Designing a nanobody against a DUF6504 domain-containing protein from Actinomycetota

Target: MVTLIEEPVDVSAVFRGGRLRPTAFLWRGRRYDIRRVLGTYRLLKGRYLELHYSVMSDNPEVYELRFSTEGMSWSLVRVHSEG

Starting nanobody, numbered sequentially along the chain: EVQLVESGGGLVQAGGSLRLSCAASGRSFSTYNMGWFRQAPGKERTFVARILAVGGITYYADSVKGRFTISRDNAKNTVYLQMNSLKPEDTAIYYCAAWGPEDFDDEDKYWGQGTQVTVSS

The predicted pose of the binder on its target:
Amino acid sequence: MVTLIEEPVDVSAVFRGGRLRPTAFLWRGRRYDIRRVLGTYRLLKGRYLELHYSVMSDNPEVYELRFSTEGMSWSLVRVHSEG
Amino acid sequence: EVQLVESGGGLVQAGGSLRLSCAASGRSFSTYNMGWFRQAPGKERTFVARILAVGGITYYADSVKGRFTISRDNAKNTVYLQMNSLKPEDTAIYYCAAWGPEDFDDEDKYWGQGTQVTVSS
Repeated sequence: MVTLIEEPVDVSAVFRGGRLRPTAFLWRGRRYDIRRVLGTYRLLKGRYLELHYSVMSDNPEVYELRFSTEGMSWSLVRVHSEG
Repeated sequence: EVQLVESGGGLVQAGGSLRLSCAASGRSFSTYNMGWFRQAPGKERTFVARILAVGGITYYADSVKGRFTISRDNAKNTVYLQMNSLKPEDTAIYYCAAWGPEDFDDEDKYWGQGTQVTVSS
């Protein structure tokens, strides 16, 4: 199942090899450590980039995070629950 | 290294259906994220659909949601794009792509040569 969220979130991230990699996020008062990045893509929106990350924490759900260069901000876009 | 070969393109009337296939050769097909992109004449190549290696999670461009379905068969090293309710706006060269989990850029993807889809009014 896919649940649309579209909420701002706080994200801890590092630069590794010149690439931005999220390491944890805070959502609705809970910390989610990122154990695995399953996929990435980028989207050009006008002159701004969006970087999208599909990640897993300690549960089977997959979280899609978005970093927007327009606001230099992170959002949780959607959650995929295992069917 | 991965080599990708698309097939299944052609001419179809609006409202019709096509199924594209992308056969992969080379190492470790099951570890790659796979996707379909398309390029209309004079336009940039744009995202259509992708399917993750882990969990089989799918994503679609808004313009194709509900009409197109991506799937993969790891036993056959093949990814598919089922295209239903085709519109003239879907006319493009369709490209298959494969990439690793942290690869963002088109330069980091493996690309097929493309297959033409033409949807007539």

Every structure and every effect on binding described here is a computational prediction, not a measurement.

Trial 1. Problem: The starting nanobody is the first template, meaning the best design so far. What does the CDR3 swap P101Y do to it? Solution: The variant underperforms in silico. Neither it nor the template docks convincingly, so no contact explains the difference, and Pro101 stays.

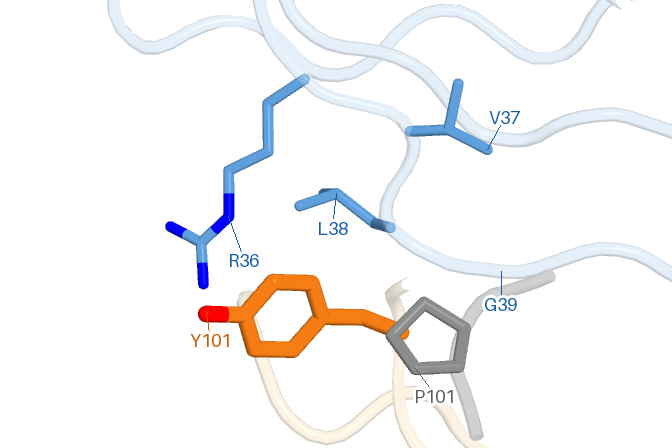
P101Y is shown with target Arg36, Val37, Leu38 and Gly39, with the old side chain gray, the new one orange and target residues blue. Throughout, dashed lines are the polar contacts of just the one model drawn; the text follows the consensus of the predictions, so the two can differ.

Trial 2. Problem: How does E102H, which removes a negative charge from CDR3, fare? Solution: The modelled interface deteriorates. The binder's placement remains uncertain with either side chain, leaving the cause unknown, and Glu102 is kept.

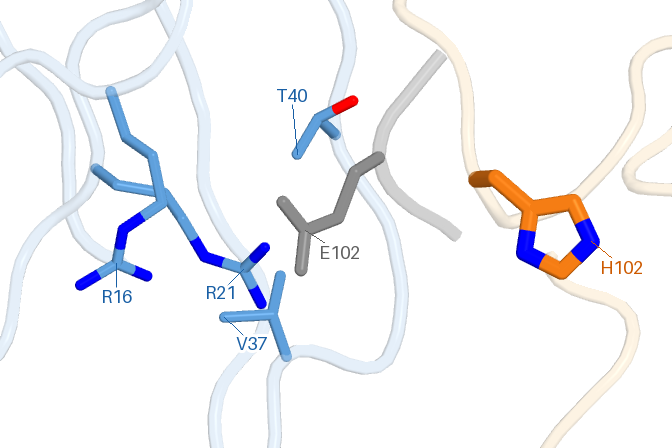
E102H is shown with target Arg16, Arg21, Val37 and Thr40.

Trial 3. Problem: What follows when G55R puts a long, positive side chain into CDR2? Solution: The swap is predicted to stabilize the complex. A credible pose emerges, in which Arg55 hydrogen-bonds to the backbone of target Pro60 and lies against target Val62 and Glu82. Arginine offers reach and hydrogen-bond donors that glycine lacks, which probably anchors the loop. This variant becomes the template.

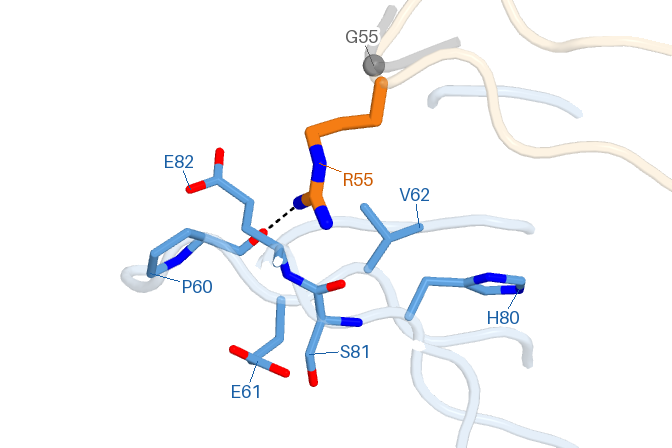
G55R is shown with target Pro60, Val62, His80 and Glu82.

Trial 4. Problem: What is the effect of R50K/D103Y, in CDR2 and CDR3 respectively? Solution: The modelled interface deteriorates sharply. In the template, Arg50 rests on target Tyr41 and Asp103 only grazes target Thr40, while the variant has no reliable pose. Lysine may miss arginine's flat face against the ring, or Tyr103 may be too bulky. Both swaps are discarded.

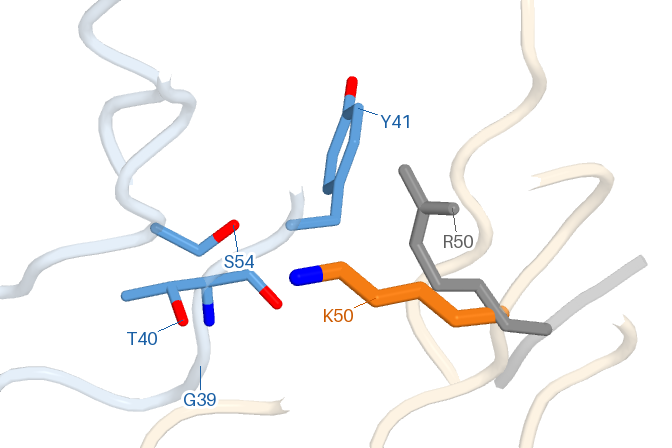
R50K is shown with target Gly39, Thr40, Tyr41 and Ser54.

Trial 5. Problem: How does V54F/F104Y, enlarging a side chain in each of CDR2 and CDR3, compare? Solution: It outperforms the template in silico and replaces it. Val54 touches only target Leu38, whereas Phe54 also reaches target Met56 and Val62, a hydrophobic patch suited to a ring. Tyr104 keeps phenylalanine's contacts with target Thr40, Tyr41, Arg42 and Leu51, trades Tyr53 for Arg19, and hydrogen-bonds to the Leu20 backbone. Binder Phe37 and Phe47 also settle against target Tyr41. This trial alone cannot apportion the credit.

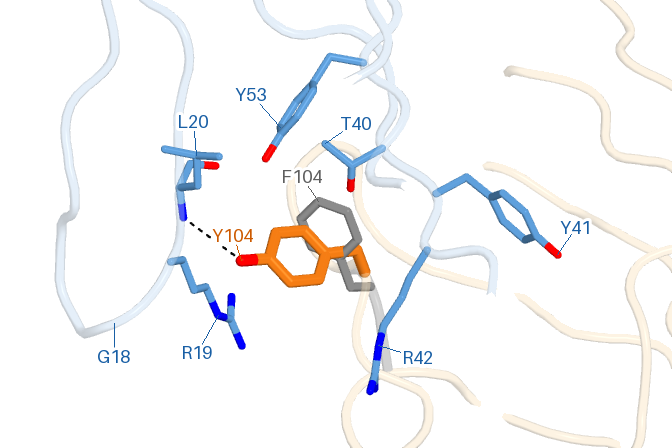
F104Y is shown with target Arg19, Leu20, Thr40, Tyr41, Arg42 and Tyr53.

Trial 6. Problem: What comes of F54Y/D108F, adding a hydroxyl in CDR2 and replacing an acid in CDR3? Solution: The pair is predicted to destabilize the complex and is dropped. Tyr54 covers the same patch as Phe54, but Phe108 gives up aspartate's salt bridge to target Arg19 and finds no lasting partner. Binder Pro101 also loses its backbone hydrogen bonding to target Thr40. A disturbed CDR3 is a plausible cause, though the hydroxyl could contribute.

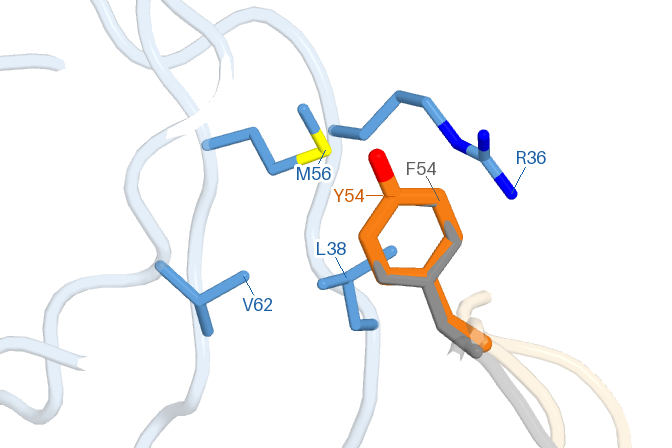
F54Y is shown with target Arg36, Leu38, Met56 and Val62.

Trial 7. Problem: What happens when F54V/Y104L makes both of these aromatic positions aliphatic? Solution: The modelled interface deteriorates, so the template stands. Val54 touches target Arg36 and Leu38 but falls short of Met56 and Val62. Leu104 retains only target Thr40 and Tyr41, and binder Phe37 and Phe47 leave Tyr41. Thinner packing at either position could be responsible.

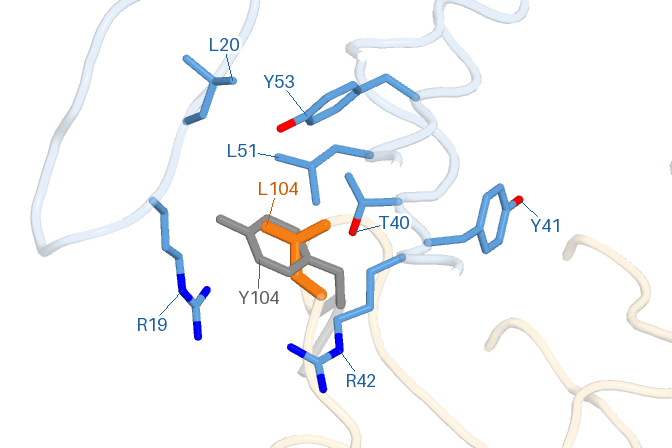
Y104L is shown with target Arg19, Leu20, Thr40, Tyr41, Arg42 and Leu51.

Trial 8. Problem: Much of this target's surface is basic, so how does the more acidic CDR3 of Y104D/D105E perform? Solution: It underperforms in silico and is set aside. Asp104 holds none of tyrosine's contacts, and Glu105 loses the salt bridge from Asp105 to target Arg42. Extra negative charge apparently cannot replace lost packing here.

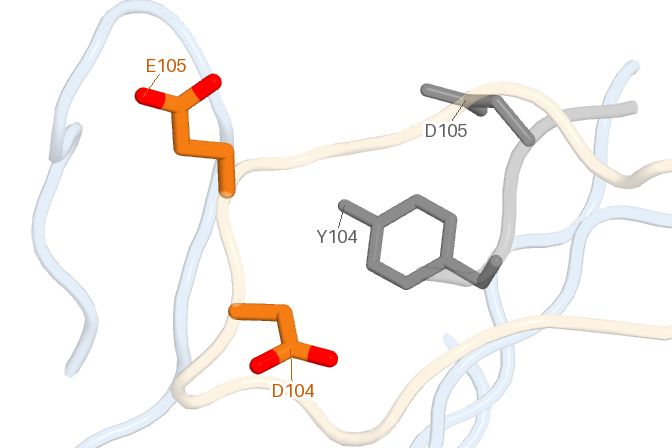
Y104D/D105E is shown with the old binder laid onto the new pose and no target residue close enough to draw.

Trial 9. Problem: What does the CDR2 pair L52K/R55G do? Solution: It is predicted to destabilize the complex severely, and no dependable pose remains. Leu52 only brushes target Leu38, Gly39 and Ser54, whereas Arg55 bonds to the target's Pro60 backbone and forms a salt bridge with its Glu82. Losing that anchor fits trial 3, although a lysine near target Leu38 may also hurt. Neither swap is kept.

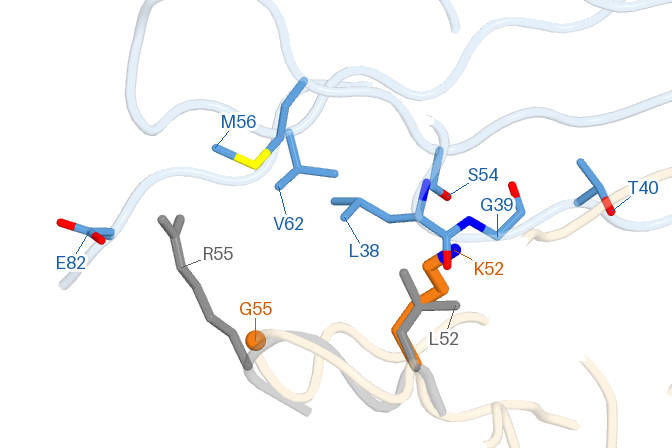
L52K/R55G is laid onto the earlier pose, with target Leu38, Gly39, Ser54, Val62 and Glu82.

Trial 10. Problem: How does a positive charge in CDR3, from Y104K, fare? Solution: The modelled interface deteriorates, and Tyr104 stays. Lys104 merely skims target Thr40, and binder Phe37 and Phe47 again leave target Tyr41. New contacts from binder Asp105 and Asp106 do not compensate. Lysine probably suits this site poorly because target Arg19 and Arg42 share its charge.

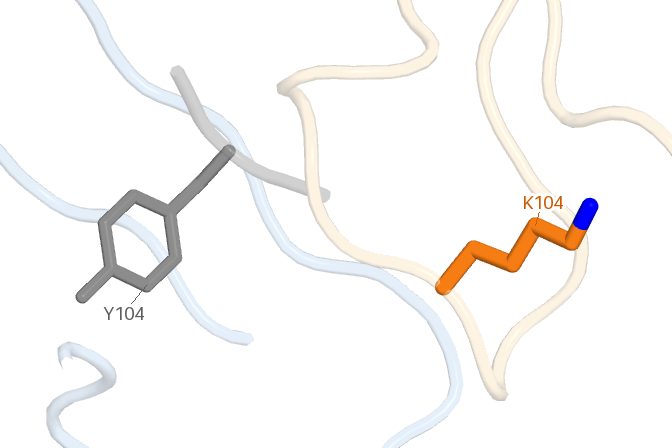
Y104K is shown with the old binder laid onto the new pose and no target residue near enough to draw.

Trial 11. Problem: What does removing just the hydroxyl, with Y104F, change? Solution: The variant performs about the same in silico, and the template is retained. Phe104 loses target Arg19 and the hydrogen bond to Leu20, but regains Tyr53 and keeps the remaining packing. The hydroxyl therefore seems dispensable, which points to Phe54 as the source of the gain in trial 5.

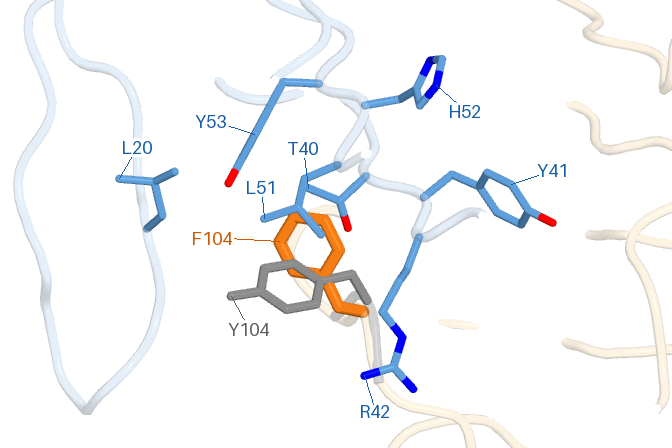
Y104F is shown with target Leu20, Thr40, Tyr41, Arg42, Leu51 and Tyr53.

Trial 12. Problem: What results from Y104L/D108P, both in CDR3? Solution: The modelled interface improves, making this the new template. The pose shifts, and Leu104 now lies against target Arg16, Arg19 and Arg21, whose aliphatic stems can accommodate a nonpolar group. Pro108 forfeits the salt bridge to target Arg19 and has no stable contact. Binder Phe47 gains target Leu43, Trp99 gains target Tyr41, and Asp103 gains target Val37. Proline may bend the loop into a shape that suits leucine, but neither swap is tested alone.

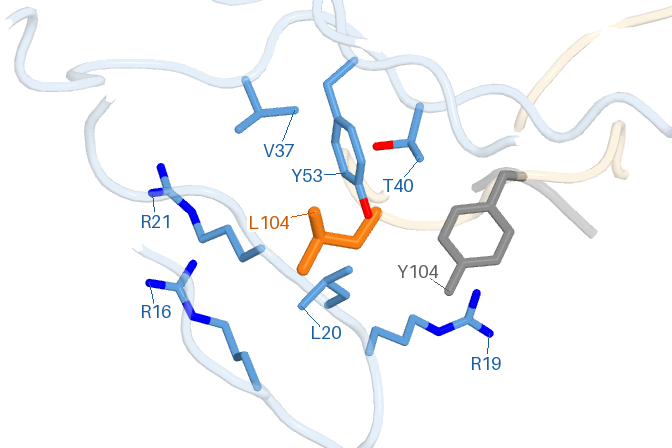
Y104L is shown with the old binder laid onto the new pose, beside target Arg16, Arg19 and Arg21.

Trial 13. Problem: How does S28T/D105Y, spanning CDR1 and CDR3, compare? Solution: It underperforms in silico and is not adopted. Position 28 stays off the target with either residue. Asp105, which in this template forms a salt bridge with target Arg19, gives way to a tyrosine that only leans on it and makes a backbone hydrogen bond to target Thr40. Binder Asp103 and Leu104 also lose packing, so the CDR3 swap is the likelier cause.

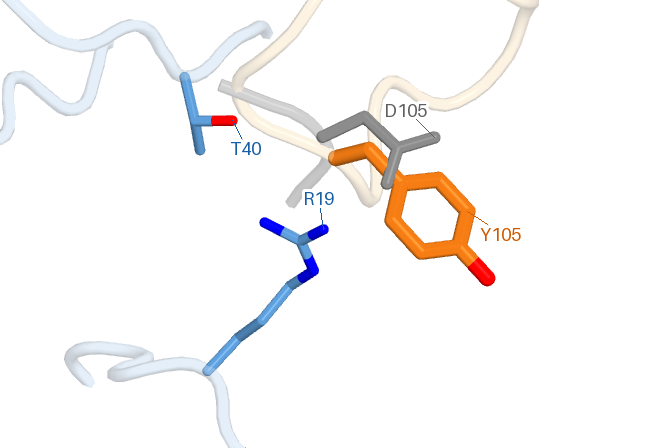
D105Y is shown with target Arg19 and Thr40.

Trial 14. Problem: What about G100D/D105Y, both in CDR3? Solution: The modelled interface is essentially unchanged, and the template holds. Neither Gly100 nor Asp100 steadily contacts the target. Tyr105 loses the salt bridge but spreads over target Arg19, Arg21, Val37, Thr40 and Tyr53, while binder Asp103 loses its hold on target Val37 and Thr40. The gains and losses seem to cancel.

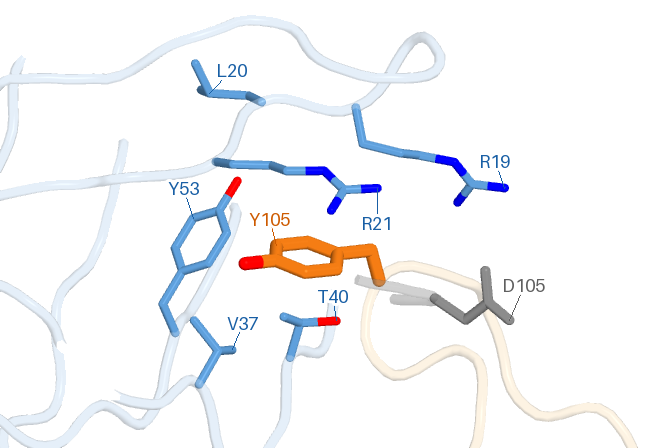
D105Y is shown with target Arg19, Arg21, Val37, Thr40 and Tyr53.

Trial 15. Problem: What does L52Y/R55G do in CDR2? Solution: The modelled interface deteriorates drastically, leaving no trustworthy pose. Leu52 now nestles against target Leu38 and Tyr41, where tyrosine might crowd it. As in trial 9, however, Arg55's links to target Pro60 and Glu82 are removed, making that loss the common suspect. Both swaps are rejected.

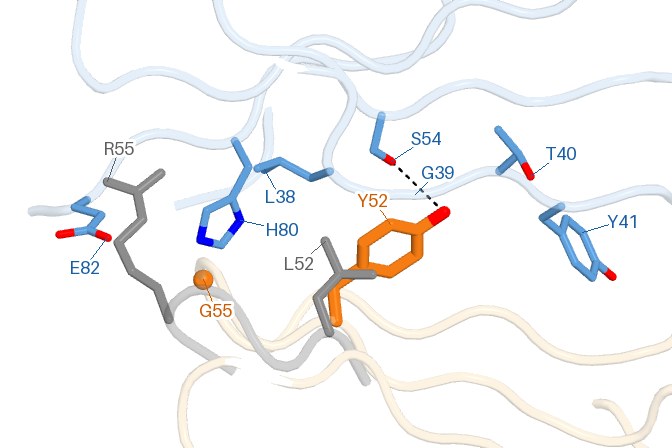
L52Y/R55G is shown with target Leu38, Tyr41, Ser54, His80 and Glu82.

Trial 16. Problem: How does L52V/L104D, replacing leucines in CDR2 and CDR3, fare? Solution: It underperforms by a wide margin in silico and is discarded. The shorter Val52 keeps target Tyr41 but loses Leu38. Asp104 touches target Arg19 and makes a backbone hydrogen bond to it, but loses Arg16 and Arg21. Binder Asp103 gains a salt bridge to target Arg21, yet this apparently cannot offset the reduced nonpolar packing.

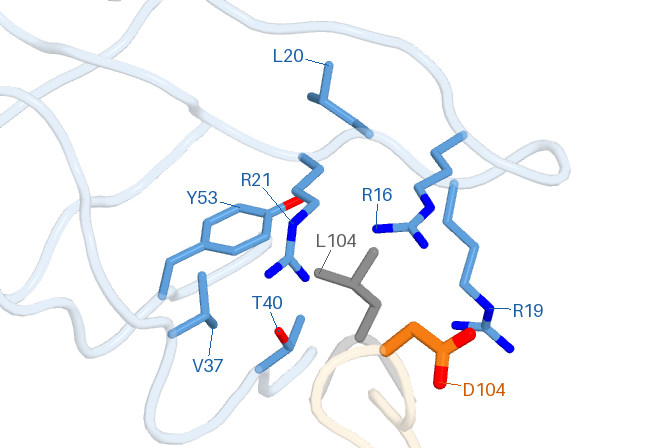
L104D is shown with target Arg16, Arg19 and Arg21.

Trial 17. Problem: What follows from F54G/D105E, removing a CDR2 side chain and lengthening a CDR3 acid? Solution: The pair is predicted to destabilize the complex greatly, so the template stays. Glu105 preserves the salt bridge to target Arg19, but Gly54 abandons target Leu38, Met56 and Val62. Uncovering that hydrophobic patch is the more likely cause.

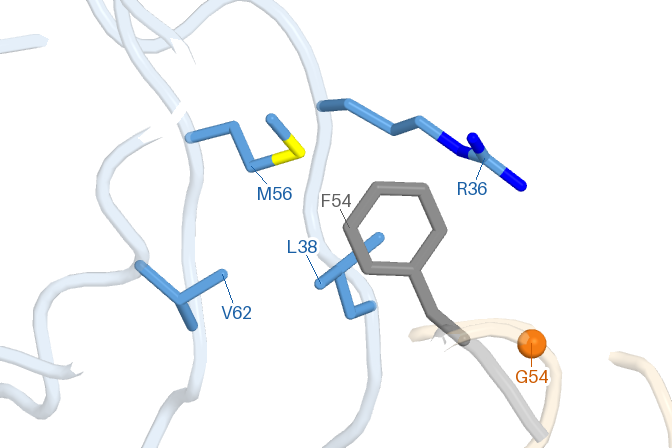
F54G is shown with target Arg36, Leu38, Met56 and Val62.

Trial 18. Problem: What does D105Y do by itself in CDR3? Solution: The modelled interface deteriorates, and Asp105 is retained. Tyr105 exchanges the salt bridge to target Arg19 for a backbone hydrogen bond to target Thr40, and binder Leu104 slips off target Arg16 and Arg21. This swap alone could account for trial 13. It also suggests that Asp100 compensates in trial 14, perhaps by reshaping the loop.

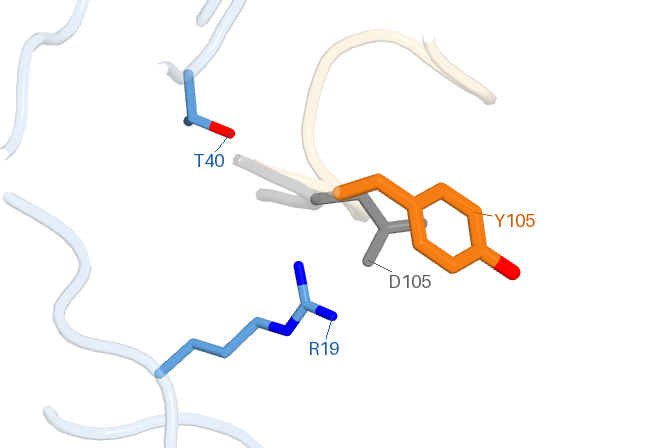
D105Y is shown with target Arg19 and Thr40.

Trial 19. Problem: What happens when L52F/F54V moves the aromatic ring within CDR2? Solution: The variant underperforms badly in silico and is dropped. Phe52 touches target Leu38, Gly39 and Ser54 but loses Tyr41, while Val54 reaches only target Leu38. Binder Phe47 and Tyr59 lose contacts too. A ring at 52 apparently cannot stand in for one at 54.

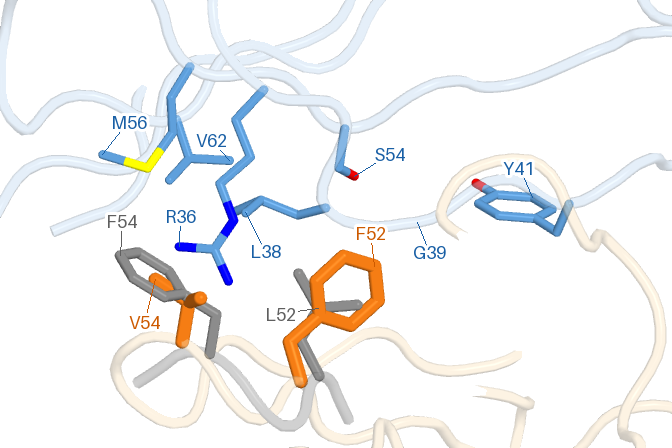
L52F/F54V is shown with target Leu38, Gly39, Tyr41, Ser54, Met56 and Val62.

The best design comes from trial 12 and carries V54F/G55R/F104L/D108P. It far outperforms the starting nanobody in silico, although its predicted interface is only moderately confident.

Final sequence: EVQLVESGGGLVQAGGSLRLSCAASGRSFSTYNMGWFRQAPGKERTFVARILAFRGITYYADSVKGRFTISRDNAKNTVYLQMNSLKPEDTAIYYCAAWGPEDLDDEPKYWGQGTQVTVSS

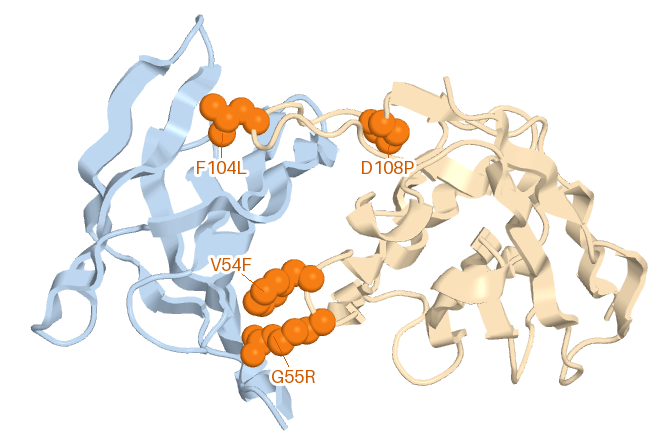
The final complex is shown with the target pale blue, the binder pale orange and side chains that differ from the start as orange spheres.

In CDR2, the predictions favor arginine at 55, reaching target Pro60 and Glu82, and phenylalanine at 54, covering target Leu38, Met56 and Val62. Binder Arg50, Leu52 and Trp99 gather around target Tyr41, and Tyr59 lies against target Glu64, Arg78 and His80. Every variant altering 50 or 52 scores lower, though always alongside another swap.

In CDR3, the predictions favor an uncharged, hydrophobic residue at 104, best of all leucine paired with Pro108. They also favor keeping the acids that face the target's arginines: binder Asp105 pairs with target Arg19, and the untested Asp106 and Glu107 pair with target Arg42. The backbones of binder Asp103 and Asp106 hydrogen-bond to the target strand at Thr40 and Arg42. The predictions argue against glycine at 55, a small residue at 54, either charge at 104, and tyrosine alone at 105.